# Reshaping a nanobody interface on a DUF5655 protein

The target is a DUF5655 domain-containing protein from Mycobacteriaceae, possibly just one domain of it. The binding site spans several strands and neighboring loops, mixing exposed aromatic side chains with acidic ones.

Target sequence: MTVVDDWQRTCSEFRIEEIWTGVFASGFGEVGDGRSFSFHTEQHRLVVDIYRPRLAGPVPHDEDVVARGSRHLFEIDVTDERSLAAAVRDVVSGLTR

Starting nanobody: QVQLQESGGGLVQPGGSLRLSCTASESSDSIWMWGWYRQISGKERELVARIIVTYGYTDYSDSVKGRFTITRDNTKNTVYLQMNSLKRGDTAVYYCNAKVFYSRRLHQIWGQGTQVTVSS

Folding the sequences together gives this model.
């Protein structure tokens, strides 16, 4: 059914609001359906947390996480914004199907 | 608007210790990540340590792992950097950094810096 999908995309879209590149990469964005996400590096993995639409407090906590995924940074140049953003989008897509 | 103030810098001998503090001017409830950066003279500012509030995850640059520890006291809107086994190469201006939420947006705030000098 494409009607519901069209409505959702008209209301919101995936975007990365803030992105800091490098070994200690991190950032924040919107899934596109009311959920937000954050990402950061842990060791050699990119970690993404997806948060429920209404956070319990002003800062996301474990209780707000509705999905978490990660991928190895193998072959990802975290100093390149486009490469990092693509990796983030891929992890977010995998968590929100 | 949040402002950050560092303190605790000074002169110390090699092998010594210092504890830096960074206090937010307002409630730290909206801070997602705290970081300590340093700028060694003639070099670019570099991250030294960070703490992500969500899980308390901490991370360190390779040059300070095992010697420096970042901790947070949310009741005082403060983070600390305990610096042990200091070396001459740690001489730098140390800056506090915070990533702060406003309506699902992160904004970056910097302190003015505190000088650490390791010299005999």
């Amino acid at each position: 059914m494409t009607v519901v999908d069209d409505w959702q995309r008209t209301c919101s879209e995936f975007r990365i609001e803030e992105i800091w590149t490098g070994v200690f990469a991190s950032g924040f964005g919107e899934v596109g359906d009311g959920r937000s996400f954050s990402f950061h590096t842990e060791q050699h993995r990119l970690v993404v947390d997806i948060y429920r639409p209404r956070l319990a407090g002003p800062v996301p906590h474990d209780e707000d996480v509705v999905a978490r995924g990660s991928r190895h940074l193998f072959e990802i140049d975290v100093t390149d914004e486009r490469s990092l953003a693509a990796a983030v989008r891929d992890v977010v897509s995998g968590l929100t199907r | 608007q949040v402002q950050l103030q560092e303190s605790g810098g000074g002169l110390v001998q090699p092998g010594g210790s210092l504890r830096l503090s960074c206090t937010a001017s307002e409630s730290s409830d909206s801070i997602w990540m705290w970081g300590w950066y340093r700028q060694i003279s003639g070099k670019e500012r570099e991250l030294v340590a960070r703490i992500i509030v969500t899980y308390g995850y901490t991370d360190y640059s390779d040059s300070v792992k095992g010697r420096f520890t970042i901790t947070r006291d949310n009741t005082k809107n403060t983070v600390y950097l305990q610096m042990n086994s200091l070396k001459r190469g740690d001489t730098a201006v140390y800056y506090c950094n915070a990533k702060v939420f406003y309506s699902r947006r992160l904004h970056q705030i910097w302190g003015q810096g505190t000088q650490v000098t390791v010299s005999s």

Numbering runs sequentially along each chain rather than following an antibody scheme, and substitutions always belong to the binder. All structures and outcomes here are model predictions, untested by experiment.

## Across the binding loops

Round 1 combines Trp32Val, Arg50Trp, Arg104Tyr and Leu106Tyr, and is predicted to reduce binding sharply. No reliable pose emerges. Originally, Trp32 rests on target Ser26, Ser38 and Val59, Arg50 hydrogen-bonds to target Phe24 and Thr41, Arg104 pairs with target Glu30, and Leu106 lies against target Trp20 and Phe28. With all these disturbed together, no single cause can be identified.

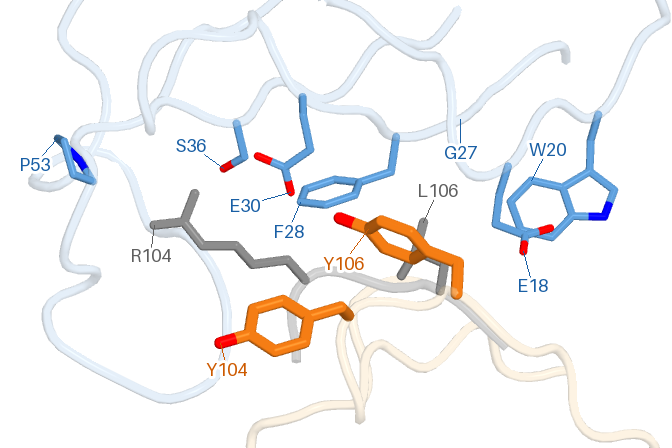
Leu106Tyr and Arg104Tyr, laid onto the earlier pose near target Trp20, Phe28 and Glu30, with old side chains gray, new ones orange and target residues blue. These views use one predicted model apiece and draw its polar contacts as dashes; the text goes by what most predictions agree on, which may be fewer bonds.

What Tyr57Leu, Asp59Asn, Arg105Gly and Leu106Val produce in round 2 is weaker predicted binding. Positions 57 and 59 keep their partners, target Glu42 and Phe24. Glycine, however, cannot form Arg105's salt bridge to target Glu17, and the shorter valine retains target Phe28 but loses Glu18 and Trp20. These CDR3 losses plausibly contribute.

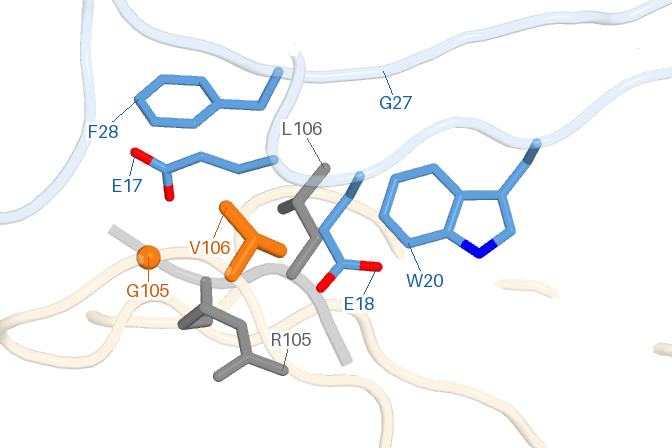
Leu106Val and Arg105Gly near target Glu17, Glu18, Trp20 and Phe28.

Against the running best, round 3's Trp32Gln, Tyr57His, Phe101Tyr and Gln108Tyr are predicted to make a much poorer binder. The pose is uncertain. Phe101 had nestled among target Phe28, Val59 and Pro60, nonpolar surroundings that may disfavor a hydroxyl, but removing Trp32's broad ring could matter as much.

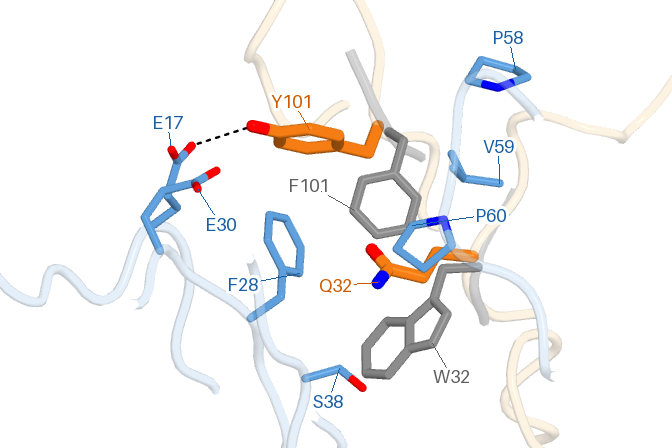
Phe101Tyr and Trp32Gln near target Phe28, Ser38, Val59 and Pro60.

## CDR2 and neighboring CDR1

In round 4, Asp59Glu weakens modelled binding. Either acid lies against target Phe24, while elsewhere binder Arg104 loses its salt bridge to target Glu30. The local contacts do not explain why a slightly longer side chain fares worse.

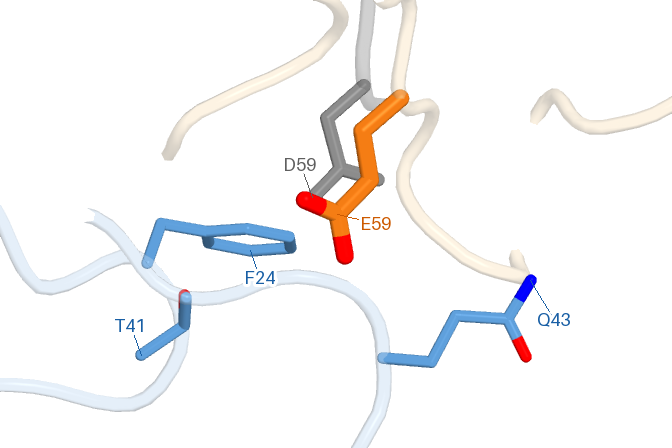
Asp59Glu near target Phe24, Thr41 and Gln43.

Round 5 tries Tyr55Arg, and the prediction is enhanced binding. Tyrosine hydrogen-bonded to target Asp49 and touched Asp62 and Arg68. Arginine instead lies along target His40 and Arg68 and forms a salt bridge with Glu42, while binder Tyr57 gains a hydrogen bond to the target's Gln43 backbone. These gains apparently outweigh the like charge of Arg68 nearby. The variant becomes the running best.

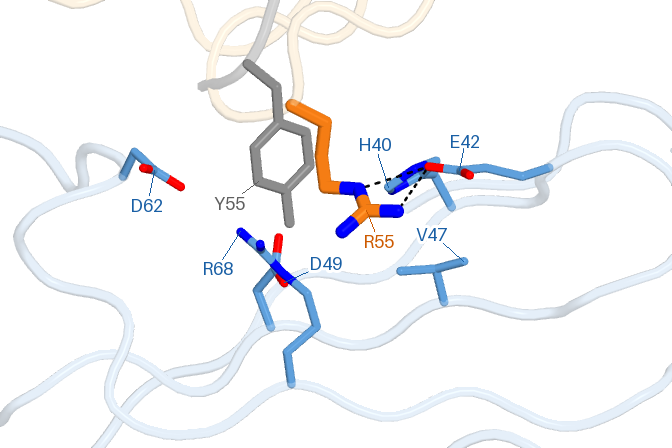
Tyr55Arg near target His40, Glu42, Asp49 and Arg68.

What Trp32Tyr produces in round 6 is weaker predicted binding. Tryptophan now covers target Ser26, Ser38 and Phe39, whereas tyrosine engages only Ser38, albeit with a hydrogen bond. Binder Tyr57 also loses its backbone partner. In this background, the new bond seems not to repay the lost packing.

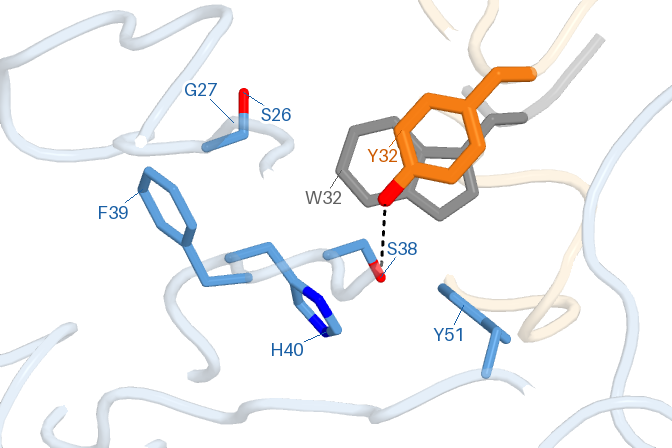
Trp32Tyr near target Ser26, Ser38 and Phe39.

Round 7's Tyr57Arg and Asp59Tyr are expected to leave a far poorer binder than the running best. Tyr57 had contacted target Glu42 and Gln43, and Asp59 target Phe24. An arginine near an acid and a ring near a ring sound complementary, yet no dependable pose results.

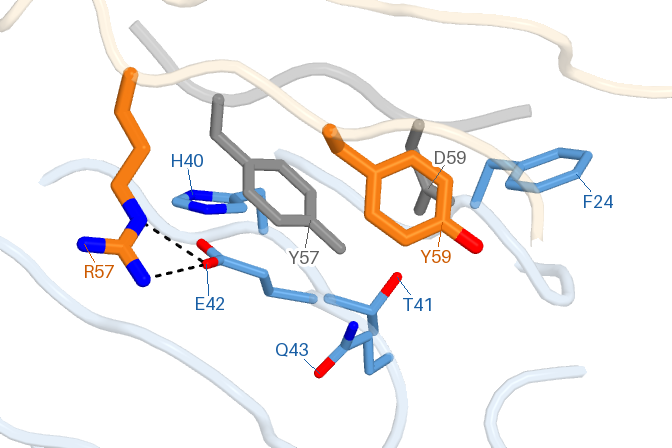
Tyr57Arg and Asp59Tyr near target Phe24, Glu42 and Gln43.

## Around target Trp20 and Ser26

In round 8, Arg104His with Leu106Tyr greatly weakens modelled binding. Arg104 only grazes target Phe28 and Glu30 in the running best, and histidine finds no stable partner. Tyr106 keeps target Glu18 and Phe28 but loses Trp20, and binder Trp32 slips off target Ser26 and Ser38. A rigid ring may fit here less well than leucine, though the pairing prevents certainty.

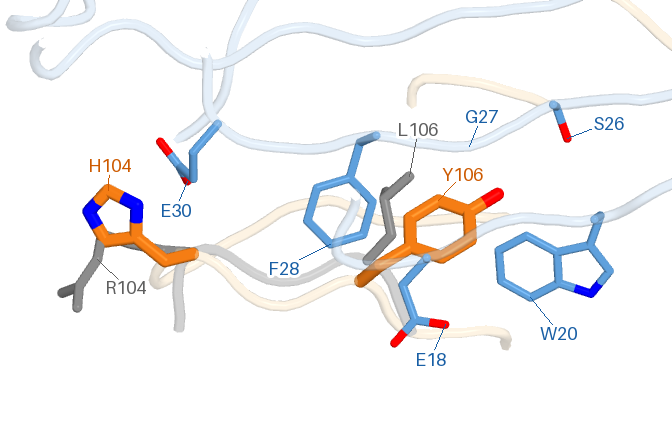
Leu106Tyr and Arg104His near target Glu18, Trp20, Phe28 and Glu30.

Round 9 tests Trp32Met, Arg50Val, Lys99Gln and Gln108Ile, with reduced binding predicted. Gln99 keeps target Trp20 and adds a hydrogen bond to Ser26, and Ile108 packs against Trp20 where glutamine only brushed it. But methionine trades tryptophan's contacts for target Pro60, and valine, though still touching target Phe24, cannot make Arg50's hydrogen bonds. The losses seem to dominate.

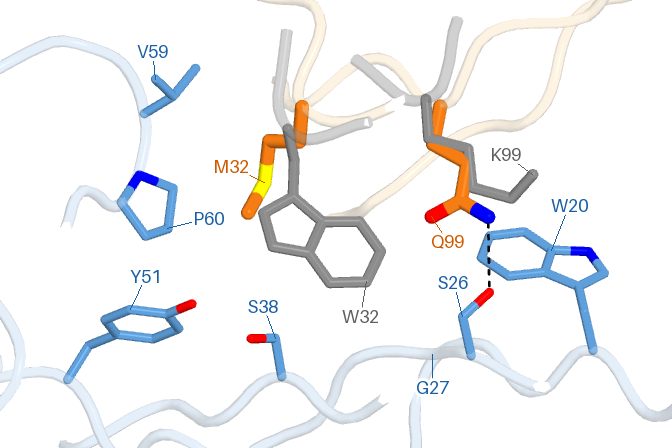
Trp32Met and Lys99Gln near target Trp20, Ser26, Ser38 and Pro60.

## Around target Phe24, His40 and His61

What Ser30Gly and Arg55Asn produce in round 10 is much weaker predicted binding. Position 30 hardly reaches target Val59 either way. Asparagine replaces the salt bridge to target Glu42 with a hydrogen bond and gives up packing on His40 and Arg68. Binder Arg105 also loses packing on target Glu17. Neither substitution is isolated.

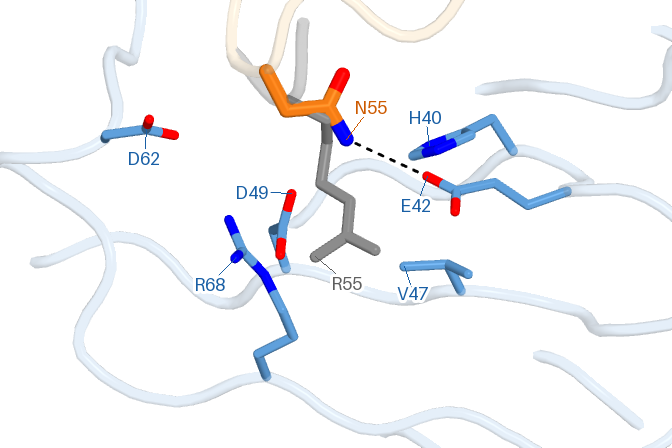
Arg55Asn near target His40, Glu42 and Arg68.

Against the running best, round 11's Arg50Gly and Arg55Asn are predicted to give a poorer binder. Glycine forfeits the hydrogen bonds to target Phe24 and Thr41, and Asn55 only skims target His40 and Glu42. Binder Met33, Ile52 and Tyr57 gain contact with Phe24, perhaps partly compensating for the missing arginine.

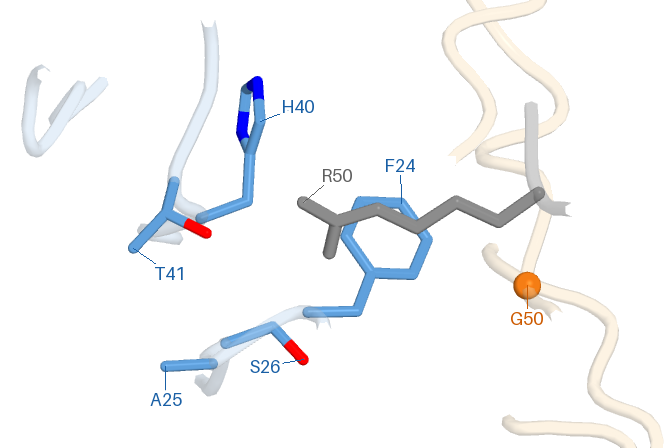
Arg50Gly near target Phe24, Ala25 and Thr41.

In round 12, Met33Glu with Thr54Ile strengthens modelled binding. Methionine scarcely met target Ser26, whereas glutamate hydrogen-bonds to it. Isoleucine keeps threonine's contact with target His61 and adds Tyr51, a ring that suits a larger nonpolar neighbor. Binder Arg50 also gains a hydrogen bond to the target's Ala25 backbone. Either substitution could be responsible, and both join the running best.

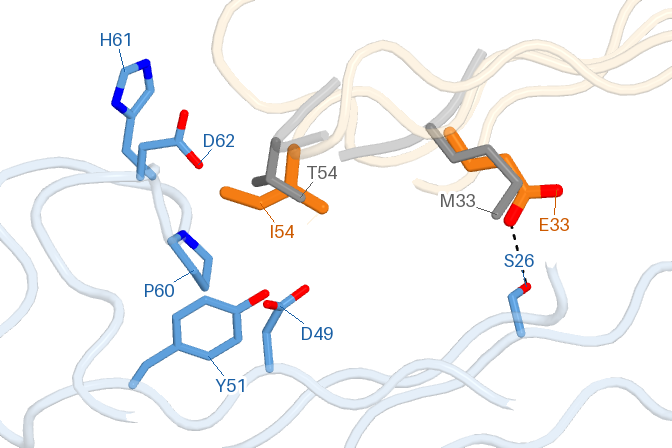
Thr54Ile and Met33Glu near target Ser26, Tyr51 and His61.

## Where CDR1 and CDR3 meet the target

Round 13 tries Asp29Phe and Lys99Ser, and binding is predicted to fall steeply. Asp29 was marginal beside target Val59, and phenylalanine finds no lasting contact. Serine appears too short to replace lysine's chain against target Trp20. Binder Arg105 also releases target Glu17, and Leu106 loses its backbone hydrogen bond to target Glu18, suggesting a wider loosening of CDR3.

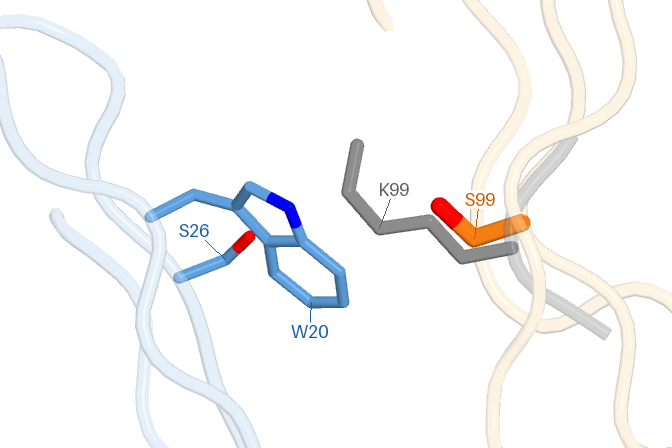
Lys99Ser near target Trp20 and Ser26.

What Ser30Gly, Trp32Tyr, Ser103Gly and Gln108Leu produce in round 14 is tighter predicted binding. Neither glycine adds a contact. Tyr32 keeps target Ser38 but drops tryptophan's current contacts with Tyr51 and Pro60. Leu108 offers a nonpolar surface to target Trp20, which glutamine also touched by now, and binder Lys99 gains a hydrogen bond to target Ser26.

All four are carried forward, although the contacts only partly explain the gain. Trp32Tyr was unfavorable alone in round 6, so either its context matters or its companions offset it.

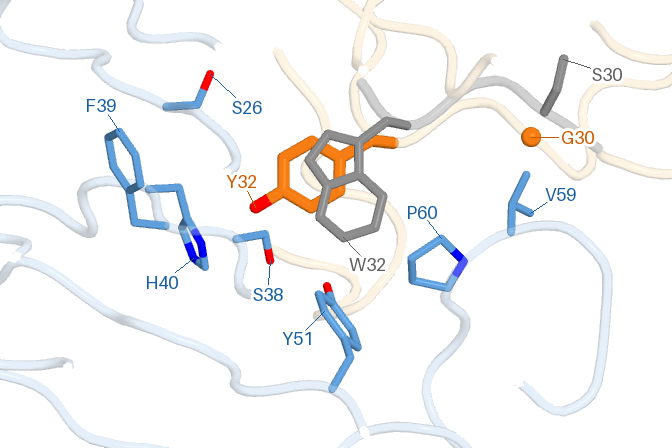
Trp32Tyr and Ser30Gly near target Ser38, Tyr51, Val59 and Pro60.

## CDR2 beside target His40 and Glu42

Against the running best, round 15's Arg55Ser is predicted to leave binding essentially unchanged. Arg55 still lies along target His40 and the like-charged Arg68, but no longer bridges to Glu42. Serine only brushes His40 and Glu42, so lost packing may be balanced by relieved repulsion. Arginine stays.

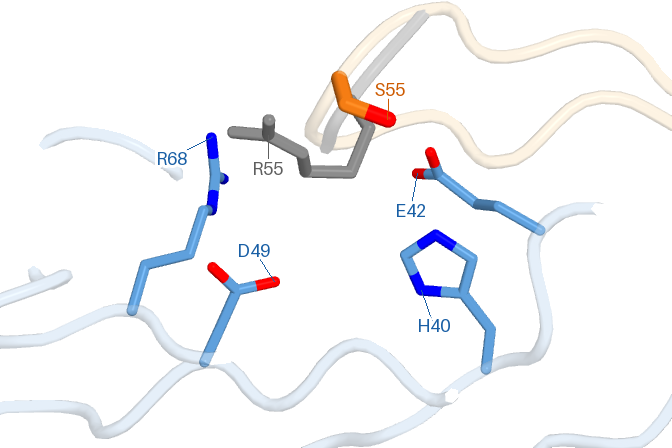
Arg55Ser near target His40, Glu42 and Arg68.

In round 16, Arg50Lys, Tyr57Trp, Phe101Val and Gly103Glu greatly weaken modelled binding. No convincing pose remains. Lysine keeps the charge but lacks the branched tip with which Arg50 bonds to target Phe24, Ala25 and Thr41, and valine offers less surface than Phe101 to target Phe28, Val59 and Pro60. Added bulk beside target Glu42, or charge at the previously uninvolved position 103, could also contribute.

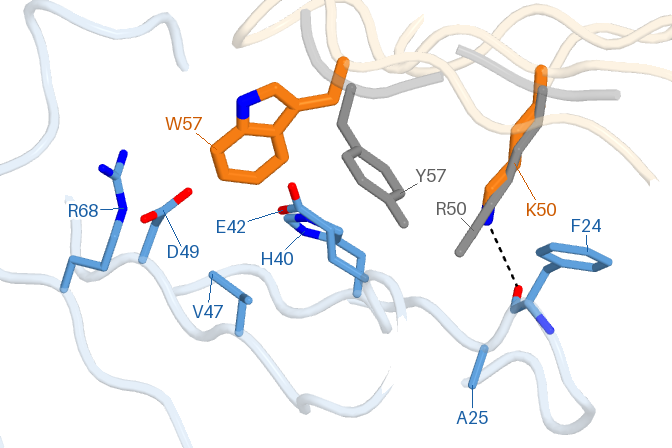
Arg50Lys and Tyr57Trp near target Phe24, Ala25 and Glu42.

## What the target wants

The best design is that of round 14, carrying Ser30Gly, Trp32Tyr, Met33Glu, Thr54Ile, Tyr55Arg, Ser103Gly and Gln108Leu. It is predicted to bind far better than the start, with a confidently modelled interface.

Final nanobody: QVQLQESGGGLVQPGGSLRLSCTASESSDGIYEWGWYRQISGKERELVARIIVIRGYTDYSDSVKGRFTITRDNTKNTVYLQMNSLKRGDTAVYYCNAKVFYGRRLHLIWGQGTQVTVSS

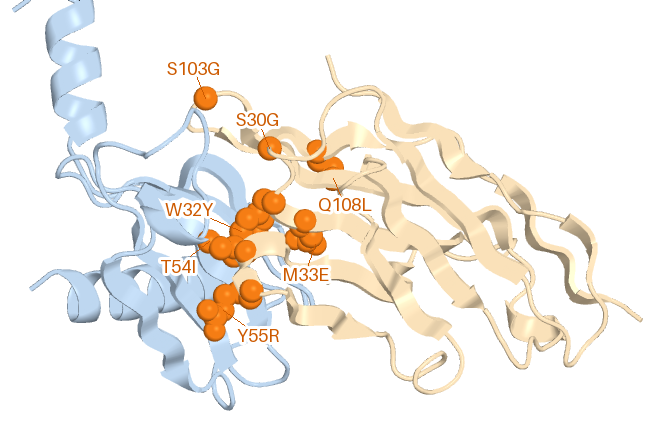
The final complex, with the target pale blue, the binder pale orange and side chains that differ from the start as orange spheres.

The predictions favor covering the target's exposed rings with nonpolar surface: binder Leu106, Leu108 and the long chain of Lys99 on Trp20, Phe101 on Phe28 and the Val59–Pro60 loop, Ile54 on Tyr51 and His61, Ile52 on His40, and Leu47 on Phe24.

They also favor well-placed polar partners: binder Arg50 for the target's Phe24–Ala25 backbone and Thr41, Glu33 and Lys99 for Ser26, and Arg104 and Arg105 for the acidic Glu30, Glu17 and Glu18. Position 32 is best kept aromatic against target Ser38, and position 57 as tyrosine against Glu42. At position 55, arginine beats the original tyrosine, though serine does about as well in the final background.

The models argue against lengthening Asp59, shrinking Lys99 to serine, removing the CDR3 arginines, and replacing Arg50, Phe101 or Leu106. Apart from Asp59, these warnings rest on combined substitutions, so they point to likely sensitive positions rather than established individual effects.